# Side-chain swaps in a nanobody against an Exiguobacterium methyltransferase

The nanobody covers a patch of helix, strands and loops on a class I SAM-dependent methyltransferase from Exiguobacterium. At the outset, CDR1 and CDR2 meet a helix bearing acidic and aliphatic side chains, while CDR3 reaches across the neighboring strands to a loop. All structures here are predicted, and every change in binding is computed from them rather than measured.

Target sequence: MHEQVTKKAARLDSLQRMPAEEVLSYLSLAPDDHVLDLGAGTGYLSLPLAPLVTRVFAADHDQSILDYLETKALKLGLTNVSPLLADFRKLPLANGTIDKTVASISLHEVSPLHDALTEIYRTLKPGGRFLCLELEKQATARGPRVTANEMEQSMRASGFNILEIVHPDSTIANQPVYIIIAKKEA

Starting nanobody: QVQLVESGGGLVQAGGSLRLSCAASGRTSGISRTGWFRQAPGKERDIVAAILLSHGITYYADSVKGRFTISRDNAKNTVYLQMNSLKPEDTAVYYCNARSRFTIDTPAPDSWGQGTQVTVSS

Numbering runs sequentially along each chain, not by an antibody scheme. Residues belong to the nanobody unless marked as the target's. Each round is compared with the template, the best design so far.

## Round 1: Y59W

Y59W in CDR2 brings a large predicted loss. Y59 rests against target L74 and K75, whereas the tryptophan variant cannot be placed reliably. The larger ring may not fit against this helix.

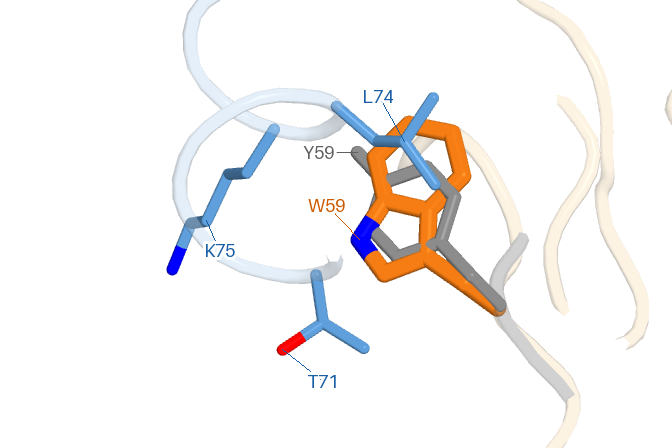
Y59W is overlaid on the earlier pose near target T71, L74 and K75, with the old side chain gray, the new orange and target residues blue. These views use one predicted model apiece and draw its polar contacts as dashes; a bond that most other predictions lack is treated as absent in the text.

## Round 2: F102A

F102A in CDR3 ranks higher and becomes the template. Phenylalanine lies against target F57 and L93, while alanine only grazes target P83 and L84. Shedding the ring may let the loop settle: I104 now has a backbone hydrogen bond to target P92.

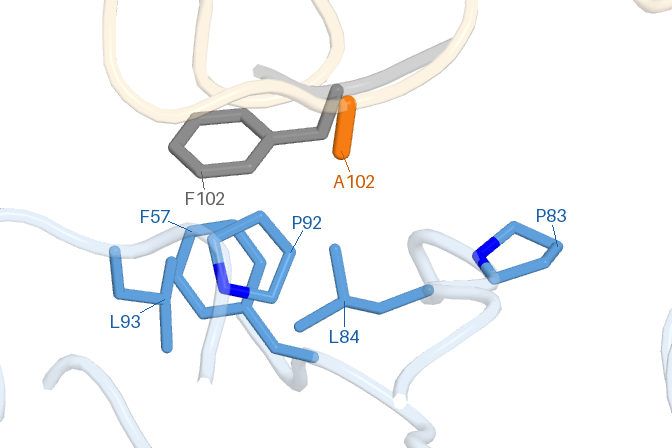
F102A is shown with target F57, P83, L84, P92 and L93.

## Round 3: S54H, I57L and A102S

Together, S54H, I57L and A102S make a much poorer predicted binder. In the template, S54 touches target Q63 and hydrogen-bonds to target D67, which I57 also contacts. The variant has no dependable pose, so crowding by histidine is only one possible cause.

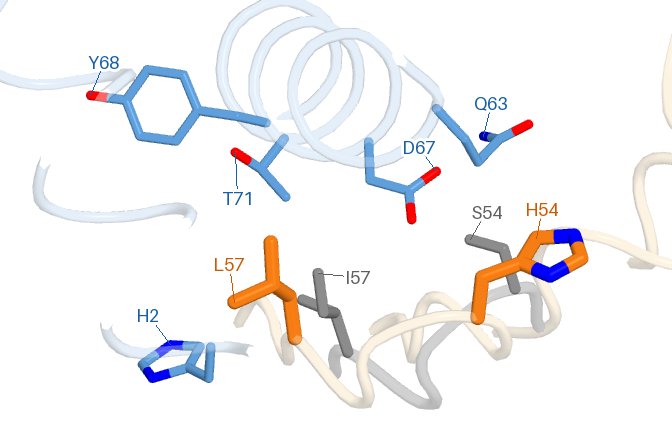
I57L and S54H are shown with target H2, Q63, D67, Y68 and T71.

## Round 4: S32N

S32N in CDR1 ranks far lower. S32 has no lasting contact with the target, and the variant's placement is uncertain, leaving the loss unexplained.

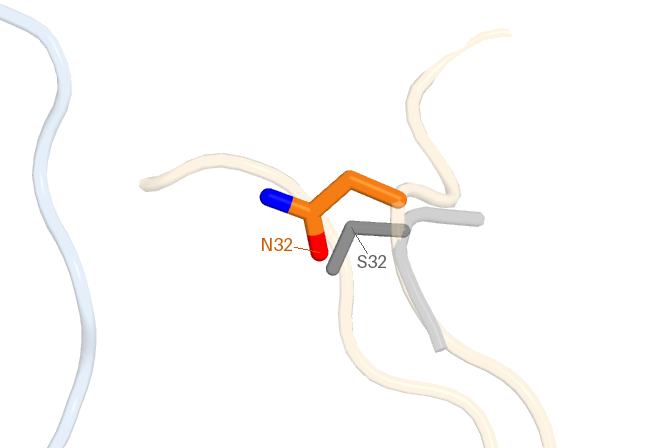
S32N is shown with no target residue close enough to draw.

## Round 5: P109V

P109V in CDR3 is predicted to be harmful. Neither side chain holds onto the target, but R99 loses its salt bridge to target E70, and H55 leaves target S64. Removing proline's backbone constraint may shift the loop.

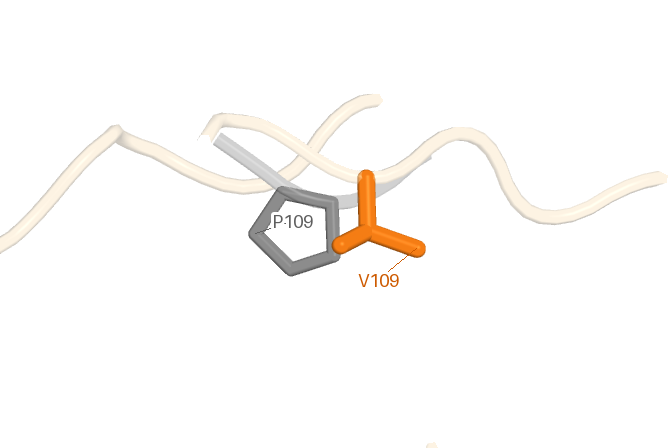
P109V appears without any nearby target residue.

## Round 6: L52F, H55R and Y59I

With L52F, H55R and Y59I, the design is expected to be a much weaker binder. All three original residues line the helix: L52 against target D67 and E70, H55 hydrogen-bonded to target D67, and Y59 against target L74 and K75. No reliable pose emerges, and the swaps' effects cannot be separated.

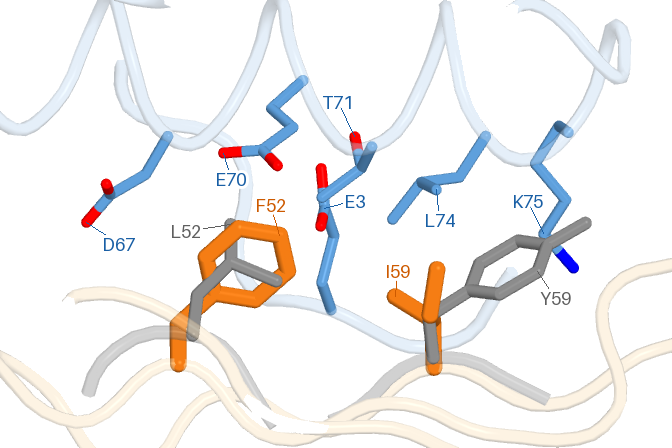
L52F and Y59I are shown with target E3, D67, E70, T71, L74 and K75.

## Round 7: I104R and D110E

Pairing I104R with D110E gives a large predicted loss. I104 lies along target P92, L93 and A94. Arginine still touches target P92 but loses the backbone hydrogen bond there, and forms a salt bridge to target E119 near the like-charged target R122. Position 110 has no stable contact before or after. Either swap could be responsible.

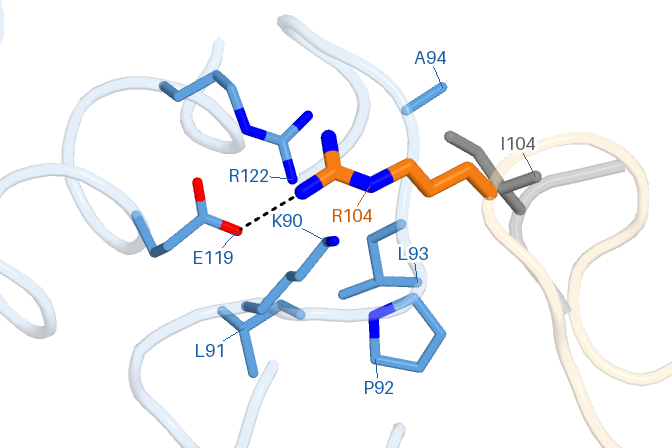
I104R is shown with target K90, L91, P92, L93, A94, E119 and R122.

## Round 8: R99L

R99L in CDR3 ranks about level, so the template stays. Leucine gives up a salt bridge to target E70 and hydrogen bonds to the backbone of target T79 and V81. In return, it removes a positive charge near target R55, to which the A108 backbone now hydrogen-bonds. These changes may roughly cancel.

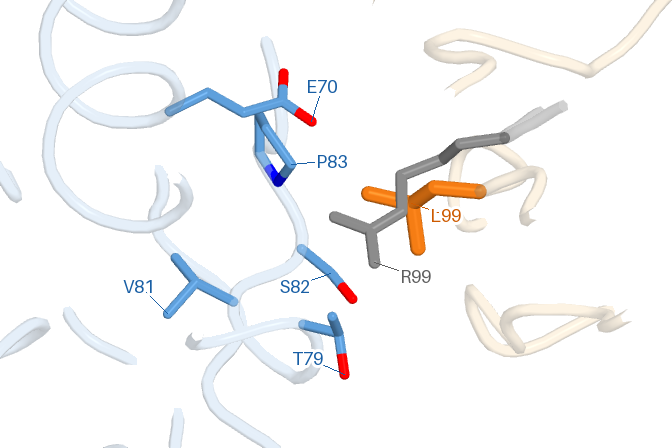
R99L is shown with target E70, T79, V81, S82 and P83.

## Round 9: H55S, I104R and P109V

H55S, I104R and P109V yield a better predicted binder, and all three carry forward. Serine keeps the hydrogen bond to target D67 without histidine's contacts to target Q63 and S64. R104 again pairs with target E119, and V109 has no steady partner. Elsewhere, framework F37 meets target T79, and D110 gains a salt bridge to target R55.

Two of these swaps feature in earlier losses, so their effect appears to depend on their companions. None earns the credit alone.

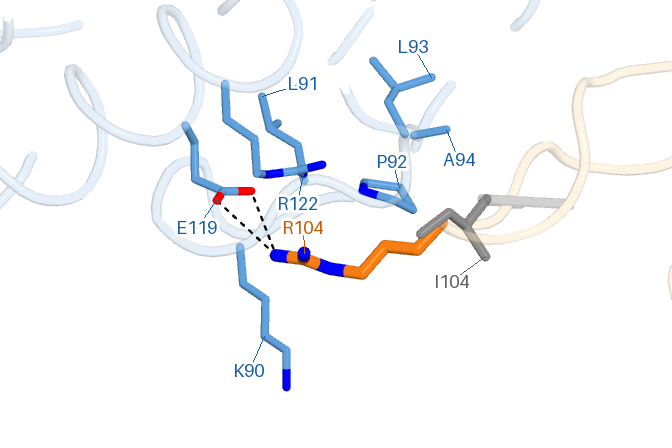
I104R appears among target K90, L91, P92, L93, A94, E119 and R122.

## Round 10: A102W

A102W is predicted to be very harmful. Tryptophan presses against target F57, L84 and L93, which alanine only brushes, but F37 leaves target T79 and D110 loses target R55. As with phenylalanine, a big ring here seems to buy local contact at the expense of the wider fit.

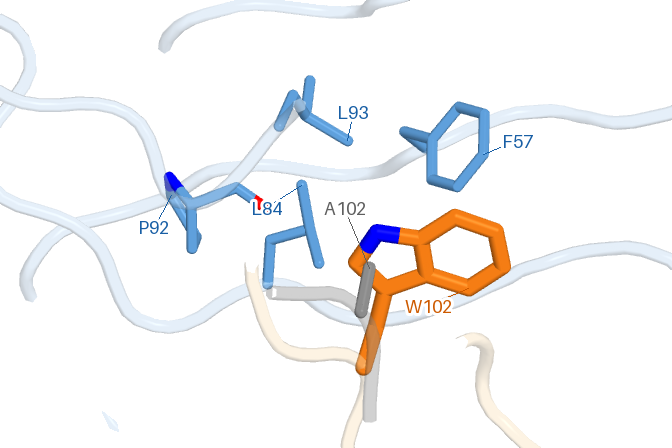
A102W is shown with target F57, L84, P92 and L93.

## Round 11: S32N

On the present template, S32N is a predicted gain and is kept. Asparagine only skims target P83, where serine has no steady contact. However, R33 and Y59 gain hydrogen bonds to the backbone of target T79 and L74, respectively, and R99 moves away from target R55. The benefit looks indirect and, given round 4, dependent on the intervening swaps.

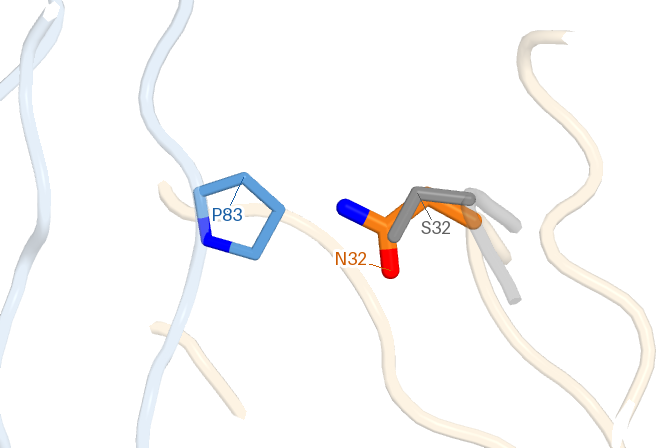
S32N is shown beside target P83.

## Round 12: D110E

D110E alone ranks lower. Aspartate forms a salt bridge with target R55, while glutamate makes only glancing contact with target R55 and T79. The charge is unchanged, so the extra methylene probably spoils the geometry.

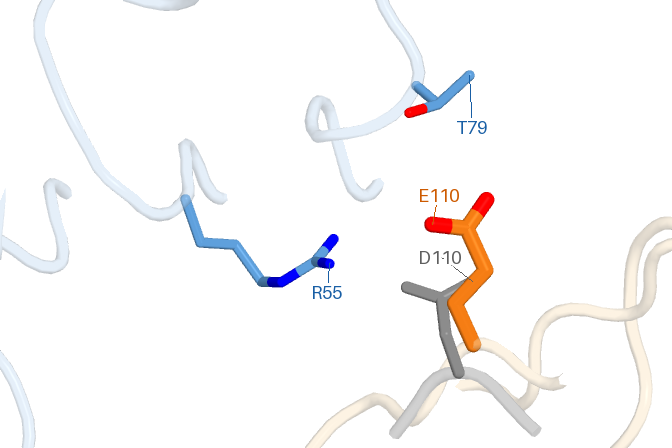
D110E is shown with target R55 and T79.

## Round 13: L52I

L52I makes a far poorer predicted binder. Leucine spans target D67 and E70, but isoleucine reaches only the former, and R33, Y59 and R104 lose hydrogen bonds to the target backbone. Branching nearer the main chain may disturb how the nanobody sits.

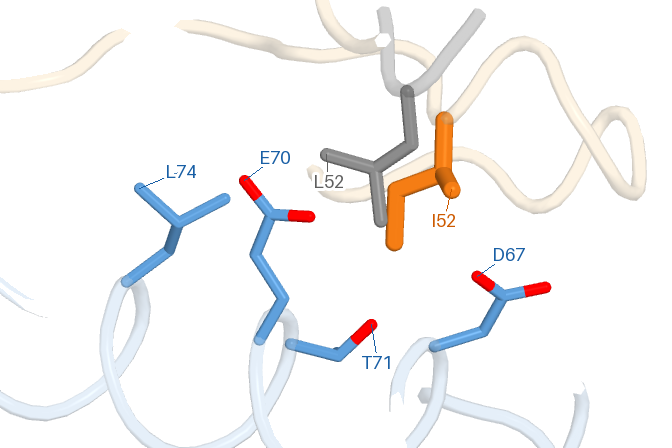
L52I is shown with target D67, E70, T71 and L74.

## Round 14: S100L and A102P

The S100L and A102P pair is predicted to be harmless but no improvement, and is not kept. Proline fits more closely than alanine against target F57, L84 and L93, while position 100 stays unengaged. Possibly offsetting this, S55 loses its bond to target D67 and A108 leaves target R55.

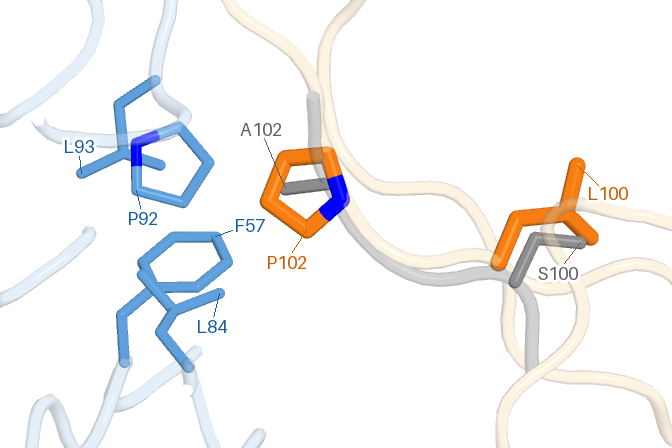
A102P and S100L are shown with target F57, L84, P92 and L93.

## Round 15: Y59R and R104Y

A large predicted loss follows Y59R and R104Y, with no trustworthy pose. The first replaces a ring lying on target L74 and K75 with a positive charge, which the lysine may repel. The second removes the charge that pairs with target E119. Either could account for the loss.

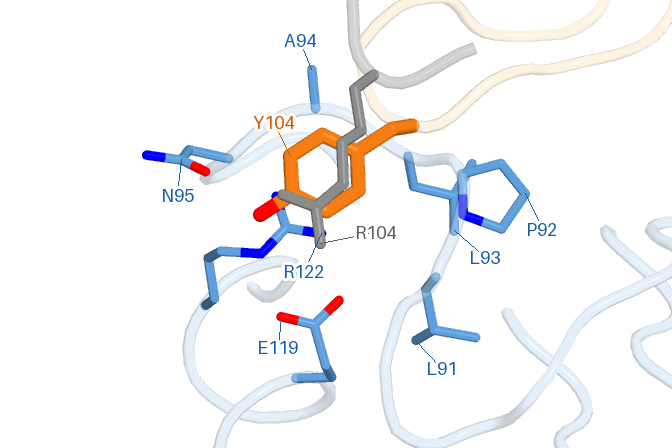
R104Y is overlaid on the earlier pose with target L91, P92, L93, A94, N95, E119 and R122.

## Round 16: Y59E

The Y59E variant is expected to be a much weaker binder. Glutamate still touches target L74 and K75, but loses the hydrogen bond to the leucine's backbone and forms no salt bridge with the lysine. Alongside round 1, this suggests that tyrosine's particular size and hydroxyl suit the site.

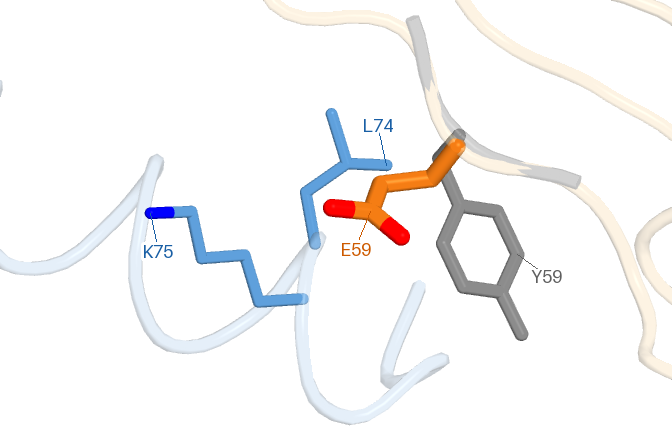
Y59E is shown with target L74 and K75, the old binder overlaid on the new pose.

## Round 17: A102P and A108E

A102P with A108E is predicted to be helpful, and both enter the template. Proline settles against target L84 and L93. Glutamate retains alanine's contacts with target R55 and F57, adding a salt bridge to that arginine and a hydrogen bond to target S82. These polar bonds plausibly contribute, though A108E is not tested alone.

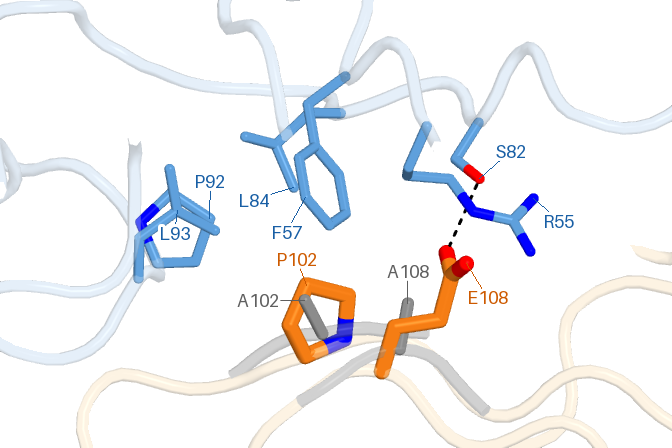
A108E and A102P are shown with target R55, F57, S82, L84, P92 and L93.

## Round 18: R33H and S55N

Combining R33H and S55N ranks far lower. The shorter, mostly neutral histidine loses arginine's salt bridge to target E70. Asparagine hydrogen-bonds to target T71 instead of D67, and S54 loses target Q63 and D67. The hold on the helix's acidic residues appears to loosen, through either swap or both.

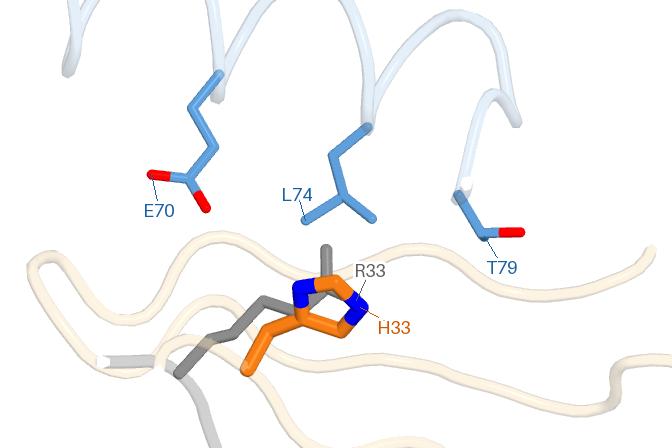
R33H is shown with target E70, L74 and T79.

## The final design

The best design is the round 17 template, a far better predicted binder than the start, with a confidently modelled interface. It carries S32N, H55S, F102P, I104R, A108E and P109V.

Final nanobody: QVQLVESGGGLVQAGGSLRLSCAASGRTSGINRTGWFRQAPGKERDIVAAILLSSGITYYADSVKGRFTISRDNAKNTVYLQMNSLKPEDTAVYYCNARSRPTRDTPEVDSWGQGTQVTVSS

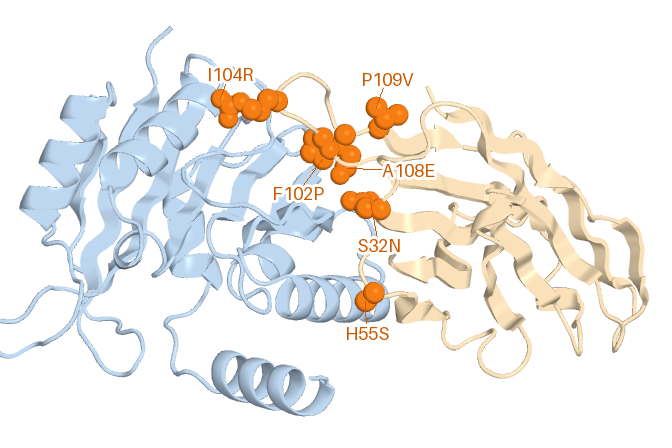
The final complex shows the target in pale blue and the binder in pale orange, with side chains changed from the start as orange spheres.

## What this target wants

Along the helix, the predictions favor arginine at 33 and leucine at 52 against target E70, small hydrogen-bonding side chains at 54 and 55 for target D67, and tyrosine at 59 on target L74 and K75. Framework F37 and I47 cover target T79. R99 also pairs with target E70, although leucine is tolerated on an earlier template.

In CDR3, they favor compact alanine or proline at 102 near target L84 and L93, with glutamate at 108 and aspartate at 110 around target R55. Arginine at 104 reaches target E119, but is supported only in combination.

They argue against large aromatics at 102, tryptophan or glutamate at 59, and even the conservative L52I and D110E. N32 and V109, which make little contact, belong to better designs only in some backgrounds, so such swaps merit retesting when the template changes.